The target here is a YopX-like domain protein from an unclassified member of the Caudoviricetes, the tailed phages. The site is a mixed one. Aromatic and greasy side chains sit beside a loop rich in glycine, which has little side chain to grip, and charged and amide groups are scattered between them. A binder has to cover the greasy parts while giving the polar groups suitable partners. The binder is a minibinder of 64 residues, and three of its helices matter in what follows: helix 1, helix 2 and helix 3.

Target sequence: MIEIKFKGTHPQSNVVMAVCVIDWMNNEVYFEHDSDIGYGIEECKLKQFTGLKDKNGVDIYDGDLLKWDSVDLVMECKFELEDCAFVLSNARGKGGAMMNQDYMLNYRVINGD

Starting design: MSAEEILEEIKRDVERMLAADYSPYEIANYLMRKADQSKDKELKQAIYEVIEAVLLEEHRREKQ

Modelled complex:
Amino acid sequence: MIEIKFKGTHPQSNVVMAVCVIDWMNNEVYFEHDSDIGYGIEECKLKQFTGLKDKNGVDIYDGDLLKWDSVDLVMECKFELEDCAFVLSNARGKGGAMMNQDYMLNYRVINGD
Amino acid sequence: MSAEEILEEIKRDVERMLAADYSPYEIANYLMRKADQSKDKELKQAIYEVIEAVLLEEHRREKQ
Repeated sequence: MIEIKFKGTHPQSNVVMAVCVIDWMNNEVYFEHDSDIGYGIEECKLKQFTGLKDKNGVDIYDGDLLKWDSVDLVMECKFELEDCAFVLSNARGKGGAMMNQDYMLNYRVINGD
Repeated sequence: MSAEEILEEIKRDVERMLAADYSPYEIANYLMRKADQSKDKELKQAIYEVIEAVLLEEHRREKQ
């Protein structure tokens, strides 16, 4: 079973946090630490978990920036429809390099720095 | 074939692909498949470092 989870941007605080419920029928998202209030799906900017972790065991999400610390290489994780997969891409180009768990142990998620 | 000989052959393949105007992502994906075939952890990591070099060189060209 692929682990399915999301993070989102809380609309009032602008803090990125884990999502606990997505209610497609009512167009509502509930966050783990504010589960009494539902927000519209599009205002939460949901990002899907890739199933992979960085060198520090940090979950890699759609849109994360990843740095190979020994050199000045920063890549972006994005979903590539033509490949039906998450790939590593530079910010300016189409396409990307494939991802797997062993390879991603060379990268550190940096978009929370 | 030794890990060193395998890595040297892979580097020559990368040189040929660069000369044939393959994109950095095409080269990276070729290298990823070669790394997946390797049972030698040090060889696998060495191949990942070739991927890093290919991607880093493209990044530097874009800054110029």

Every structure and every effect on binding described here came out of a structure prediction model; none was measured in a laboratory.

In the starting model, helix 2 of the binder covered the glycine-rich loop. Binder Y25 lay against target S89, G95, G96 and A97 and hydrogen-bonded to N90, N29 bonded to the backbone of G96 and M98, and M32 sat on M98 and Y103. Helix 3 handled the rest: Y48 and I51 on Y103, E52 on W68 and V71, L55 and L56 on L73, and K44 in a salt bridge with D102. Each mutant below was built on the best design so far and compared with it.

The first mutant changed Y to H at positions 25 and 48, and it was expected to fall far short of the starting design in binding the target. Y25 had covered the glycine loop, and Y48 had packed on target D102 and Y103. The model gave no trustworthy placement for either histidine. Histidine is smaller and more polar than tyrosine, so it may have covered these surfaces less well. Both tyrosines stayed.

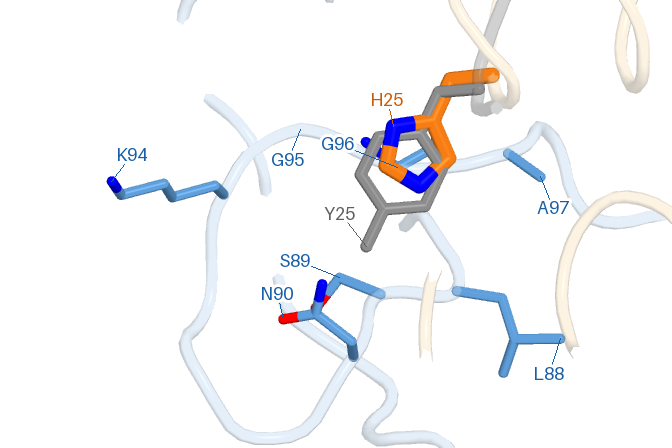
Y to H at position 25, with the old side chain in gray, the new one in orange and target residues, including S89, N90, G95, G96 and A97, in blue. Throughout, dashed lines are the polar contacts of just the one model drawn; only those that persist from model to model count as bonds in the text.

Next came N to Q at position 29 with E to D at position 49. For this variant, the interface with the target was predicted to bind much worse. N29 had bonded to the backbone of target G96 and M98 and packed on M98; Q29 kept only the G96 bond. Residue 49 made slight contact with W68 before and after. Glutamine's longer side chain may simply have fitted this spot poorly. Neither mutation was kept.

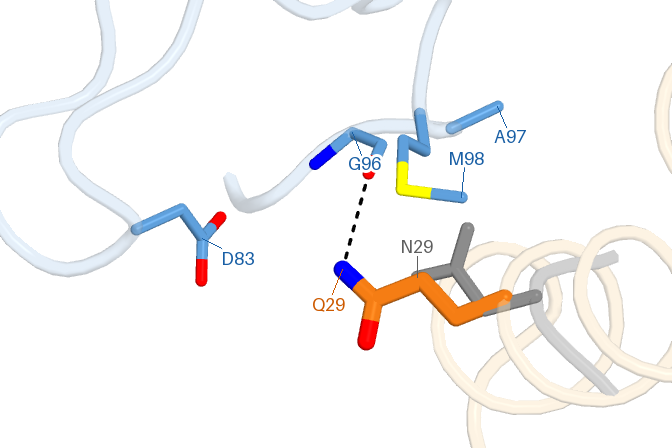
N to Q at position 29, near target G96, A97 and M98.

Then Y to H at position 25 returned, this time with M to D at position 32. The predicted binding of this mutant was far weaker than that of the best design so far, still the starting one. M32 had rested on target M98 and Y103, and neither new side chain could be placed with confidence. A charged aspartate is probably a poor substitute for methionine against those two residues. The design was left unchanged.

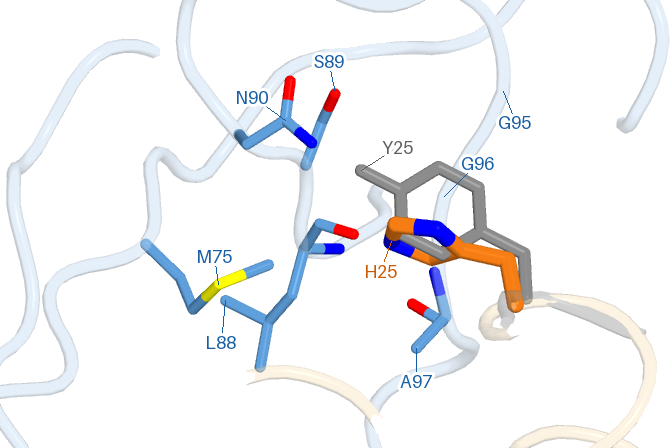
Y to H at position 25, laid onto the earlier design's pose, near target S89, N90, G95, G96 and A97.

Y to A at position 25 was paired with L to A at position 56. For binding to the target, the pair was predicted to be detrimental, though less severely than the mutants before it. A25 still touched G96 but lost the other contacts and the hydrogen bonds to N90. A56 kept only a faint contact with L73, where L56 had packed on V71 and L73. Two small side chains likely left too little buried surface. Both changes were dropped.

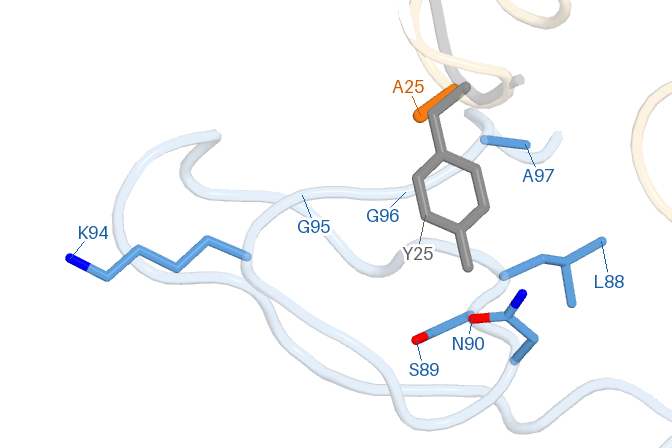
Y to A at position 25, near target S89, N90, G95, G96 and A97.

The next mutant combined Y to G at position 25 with D to N at position 36, and it was expected to bind the target far less well than the best design so far. G25 had no side chain to offer and only grazed G96. N36, by contrast, kept the hydrogen bond to target N100 that D36 had made. The model also lost the N29 bond to the G96 backbone and the salt bridge between K44 and D102. Neither mutation was carried forward.

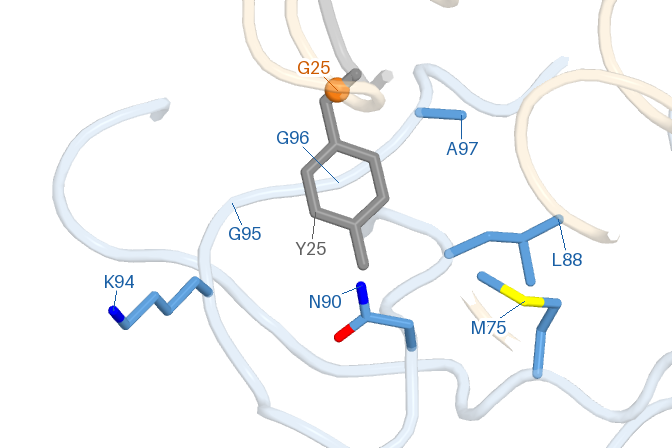
Y to G at position 25, near target N90, G95, G96 and A97.

M to K at position 32 was then tried with E to W at position 62. The variant's interface with the target was predicted to bind much worse. M32 had packed on target M98 and Y103, and E62 had hydrogen-bonded to N90; neither replacement had a reliable position in the model. Lysine's charge probably suited the M98 and Y103 surface poorly, but the pair cannot tell us how much each change mattered. Both were discarded.

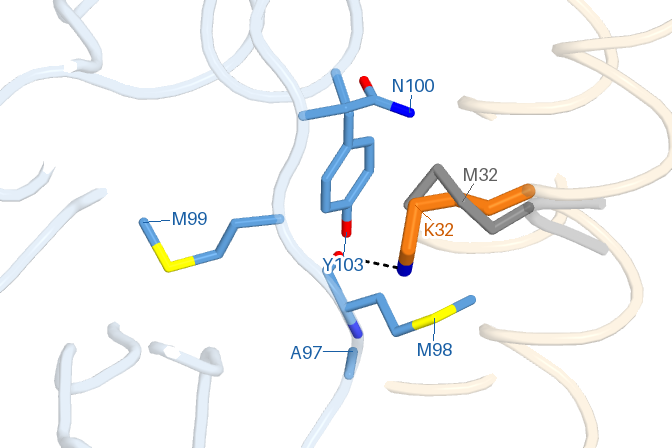
M to K at position 32, near target M98, N100 and Y103.

Another pair put Q in place of M at position 32 and D in place of Y at position 48. Its binding to the target was predicted to be far weaker than that of the best design so far. Both original side chains had packed on target Y103, and the model could not settle either new one. Swapping two largely nonpolar surfaces for polar or charged ones may have weakened the hold on that tyrosine. The starting design remained the reference.

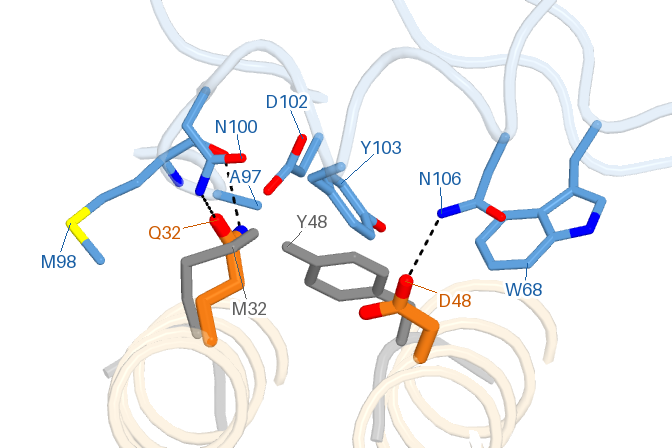
M to Q at position 32 and Y to D at position 48, near target M98, D102 and Y103.

D to N at position 36 came back, now alongside H to D at position 59. For binding to the target, this pair was predicted to be beneficial. N36 again kept the hydrogen bond to target N100. H59 had only brushed D72, while D59 lightly touched D72, L73 and N90, and L55 gained packing on M75. These modest shifts don't clearly explain the gain, and the pair doesn't show which mutation mattered. Both were carried forward, making this the best design so far.

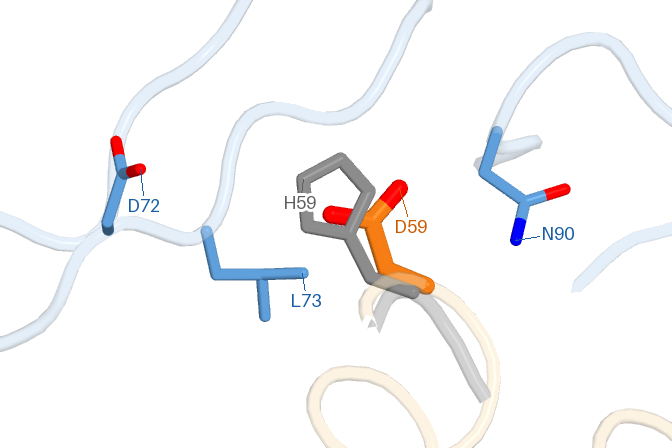
H to D at position 59, near target D72, L73 and N90.

On that new background, R to Q at position 33 was joined by E to Y at position 52, and the mutant was expected to fall far short of the best design so far. R33 had barely met target M98, whereas E52 had packed on W68 and V71. Neither new side chain was confidently placed. Tyrosine is bulkier than glutamate and may not have fitted there. Both mutations were set aside.

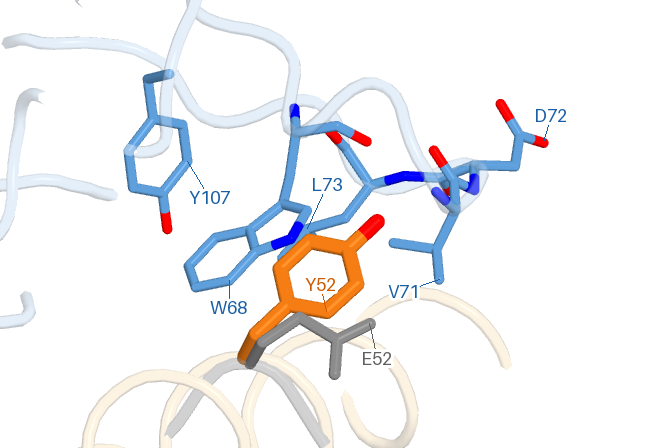
E to Y at position 52, laid onto the earlier design's pose, near target W68, V71 and L73.

The following mutant had E to L at position 9 and L to F at position 55. Its interface with the target was predicted to bind worse, by a plain but not a large margin. Position 9, in helix 1, had no steady contact with the target either way. F55 kept L55's packing on L73 and M75 and added A97, yet N29 lost its bond to the G96 backbone. The larger ring may have disturbed its surroundings. Neither change was kept.

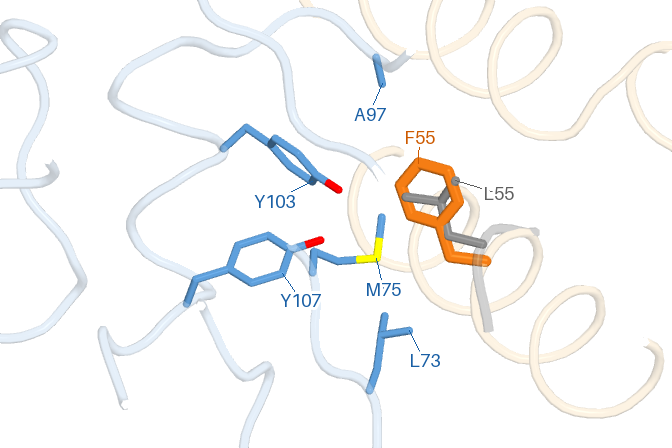
L to F at position 55, near target L73, M75 and A97.

Y to T at position 25 was tested with Q to H at position 45, and the predicted binding to the target was much weaker than that of the best design so far. Y25 had packed along S89, G95, G96 and A97 and hydrogen-bonded to S89 and the N90 backbone, while Q45 had bonded to N106. The model could place neither replacement reliably. Threonine is much smaller than tyrosine and probably covered less of the loop. Both original residues stayed.

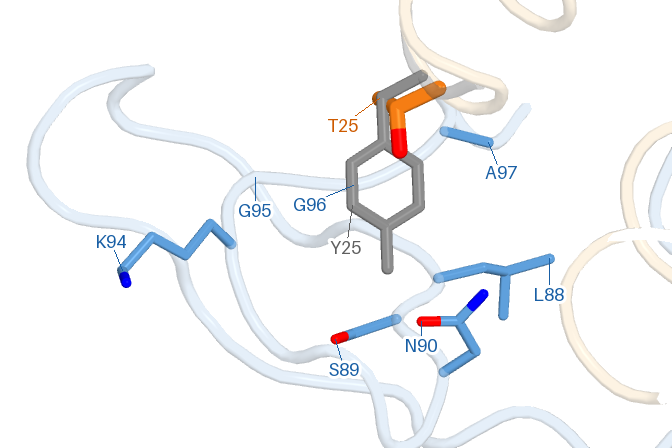
Y to T at position 25, near target S89, N90, G95, G96 and A97.

P to A at position 24 was then combined with E to I at position 52. For binding to the target, the pair was predicted to be beneficial. Position 24 had no steady contact before or after. I52 packed on the same two target residues as E52, W68 and V71, and its nonpolar side chain plausibly suited them better than a charged one. E49 now packed on W68 and D59 on L73, although L55 lost its packing on L73 and M75. Both mutations were carried forward into a new best design.

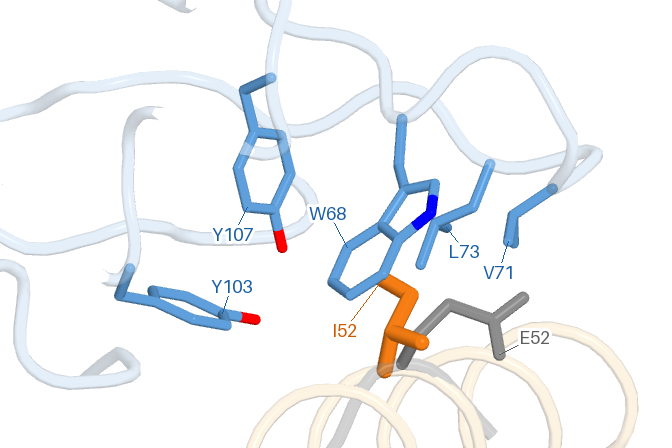
E to I at position 52, near target W68, V71 and L73.

With those changes in place, Y to P at position 48 was paired with E to H at position 49, and the variant was expected to bind the target far less well than the best design so far. Y48 had packed on D102 and Y103, and E49 on W68. Neither new side chain had a dependable position. Proline tends to disrupt a helix, and position 48 lies within helix 3, which may be reason enough. Both changes were dropped.

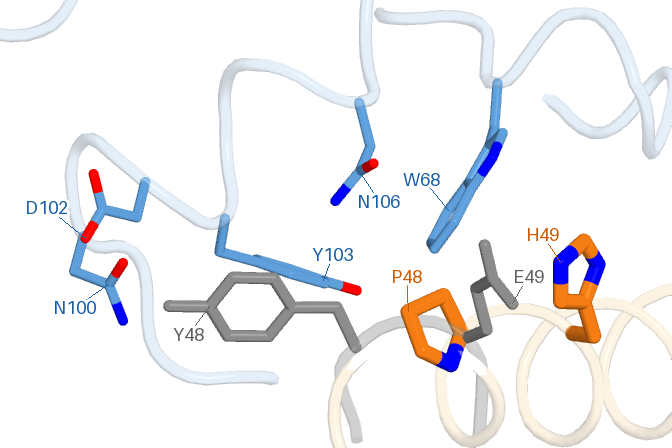
Y to P at position 48 and E to H at position 49, near target W68, D102 and Y103.

Q to N at position 45 went in with D to L at position 59. This variant's interface was predicted to bind the target much worse. The shorter N45 lost the hydrogen bond to target N106. D59 had packed on L73 and formed a salt bridge with R92; L59 kept the packing but, having no charge, could not keep the salt bridge. Either loss may have contributed. Q45 and D59 were retained.

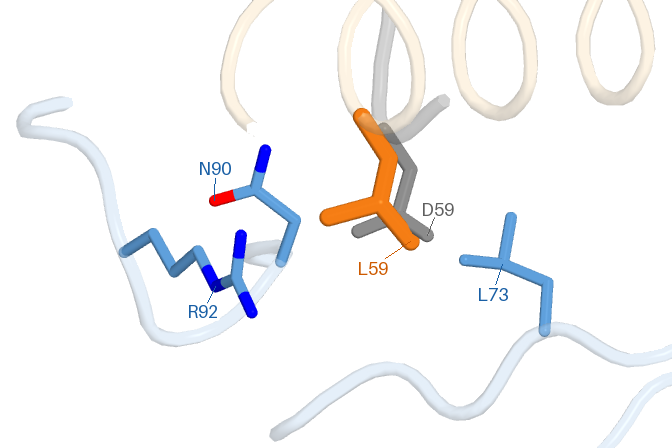
D to L at position 59, near target L73, N90 and R92.

Y to H at position 25 appeared once more, now with L to Y at position 56. The mutant's predicted binding to the target was weaker than that of the best design so far, though not drastically. This time H25 was placed: it hydrogen-bonded to D83 and the G96 backbone and packed on G95 and G96, but lost A97 and the bond to the N90 backbone. Y56 held V71 and added L73. Salt bridges from K44 to D102 and from E62 to R92 disappeared, which may have outweighed the new contacts. Neither mutation was kept.

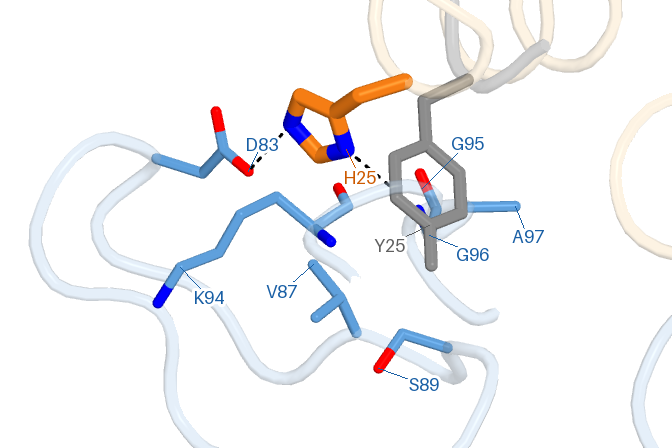
Y to H at position 25, near target D83, G95, G96 and A97.

Y to N at position 48 was joined by L to M at position 56, and for binding to the target the pair was predicted to be strongly detrimental. N48 left D102 and Y103 and packed on W68 instead. M56 held V71 and reached D72 and L73. The hydrogen bonds from N36 to N100 and from Q45 to N106 were also lost. Asparagine is smaller than tyrosine and lacks its ring, so it was probably a weak replacement. The best design so far was unchanged.

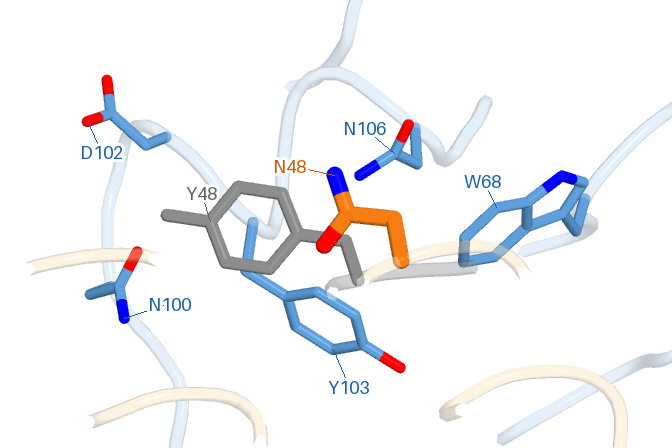
Y to N at position 48, near target W68, D102 and Y103.

Next, Y to L at position 48 was combined with D to Q at position 59, and the variant was expected to fall far short of the best design so far in binding the target. Neither new side chain was confidently placed. Leucine is greasy but not aromatic, and glutamine has no charge to pair with target R92, so either swap might have hurt. Y48 and D59 stayed.

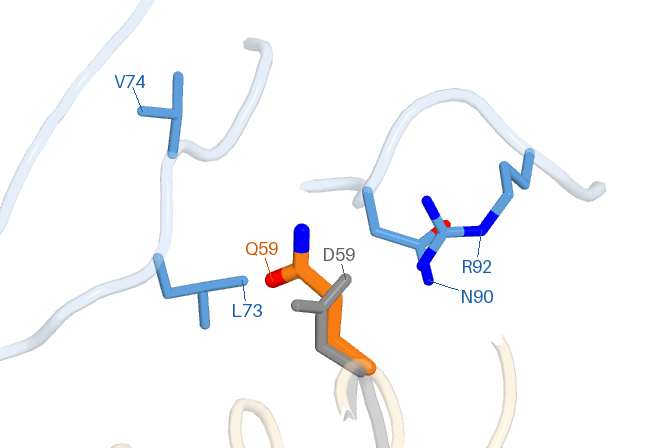
D to Q at position 59, laid onto the earlier design's pose, near target L73, N90 and R92.

N to I at position 29 was tried with E to F at position 49, and the interface was predicted to bind the target much worse. The binder settled in a different pose. I29 had no steady contact, and binder F49 packed on target I2, I4, F49, T50 and F86, while its backbone hydrogen-bonded to target Q48. Isoleucine's side chain cannot form the hydrogen bonds that N29 had made to the G96 and M98 backbone, which may have loosened the original arrangement. Both mutations were discarded.

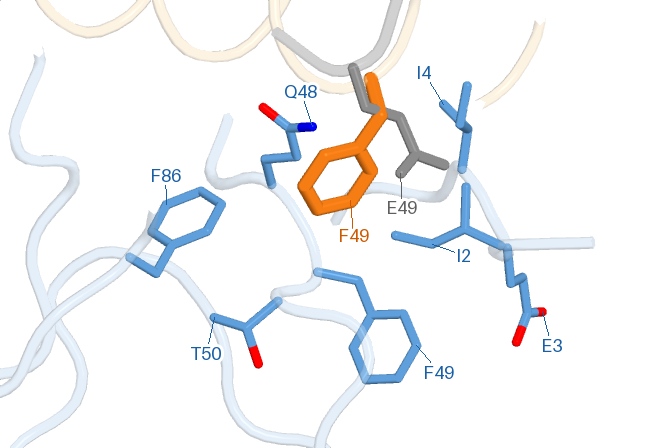
E to F at position 49, with the old binder laid onto the new pose, near target I2, I4, F49, T50 and F86.

A to G at position 28 came with E to K at position 49, and this mutant's predicted binding to the target was far weaker than that of the best design so far. A28 had only skimmed A97, and G28 lost even that. K49 still packed on W68, as E49 had, and Y48 gained contact with W68 and a hydrogen bond to D102. The contacts don't explain so large a drop. Neither change was adopted.

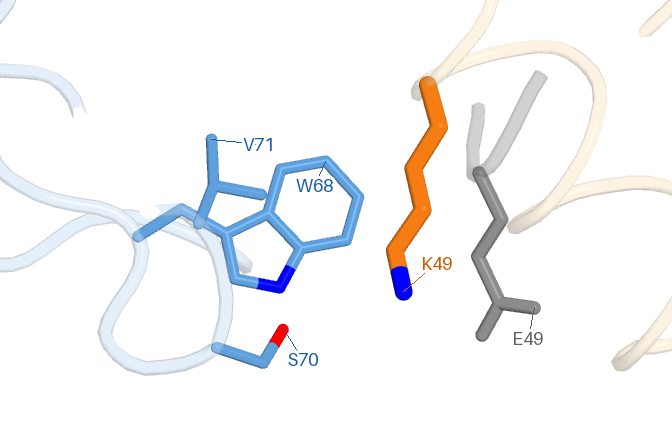
E to K at position 49, near target W68 and V71.

The overall best was therefore the design carrying P to A at position 24, D to N at position 36, E to I at position 52 and H to D at position 59. It was predicted to bind far better than the starting design, and its modelled interface was confident.

Final design: MSAEEILEEIKRDVERMLAADYSAYEIANYLMRKANQSKDKELKQAIYEVIIAVLLEEDRREKQ

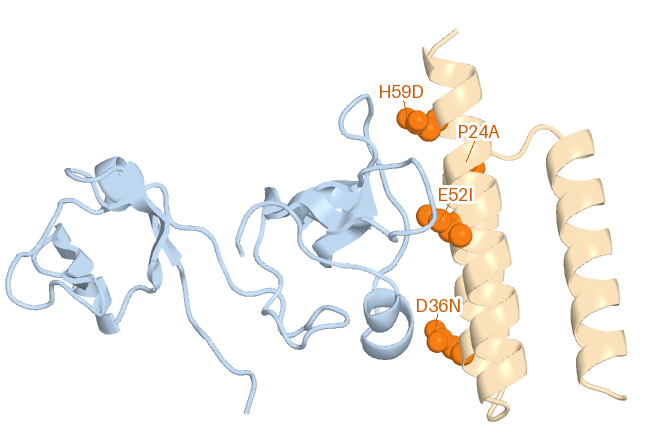
The whole final complex, with the target in pale blue, the binder in pale orange and the side chains that differ from the start as orange spheres.

What does this target want from a binder? The predictions favor a tyrosine at position 25, over the glycine-rich loop: histidine, alanine, glycine and threonine all came out behind it. They also favor methionine at position 32, on M98 and Y103, where aspartate, lysine and glutamine did badly, and tyrosine at position 48, on D102 and Y103, where five different replacements fell far behind. Every one of those mutants carried a second mutation, so the pattern is suggestive rather than proven.

Among the polar positions, the predictions favor asparagine at 29 for the loop backbone, glutamine at 45 for N106, and an acid at 59, where leucine and glutamine both lost ground against R92. Asparagine at 36 kept the bond to N100, though it appeared in one mutant that fell and one that rose. Near W68 and V71, a compact nonpolar residue at 52 looks better than glutamate or tyrosine, while leucine at 56 outlasted alanine, tyrosine and methionine. Glutamate at 49 also outlasted every replacement, for reasons the contacts leave unclear. K44, paired with D102, and I51, on Y103, were never mutated, so their importance is only inferred.

What the predictions advise against is shrinking the side chain over the glycine loop, putting charge against M98 and Y103, or giving up the acid that faces R92.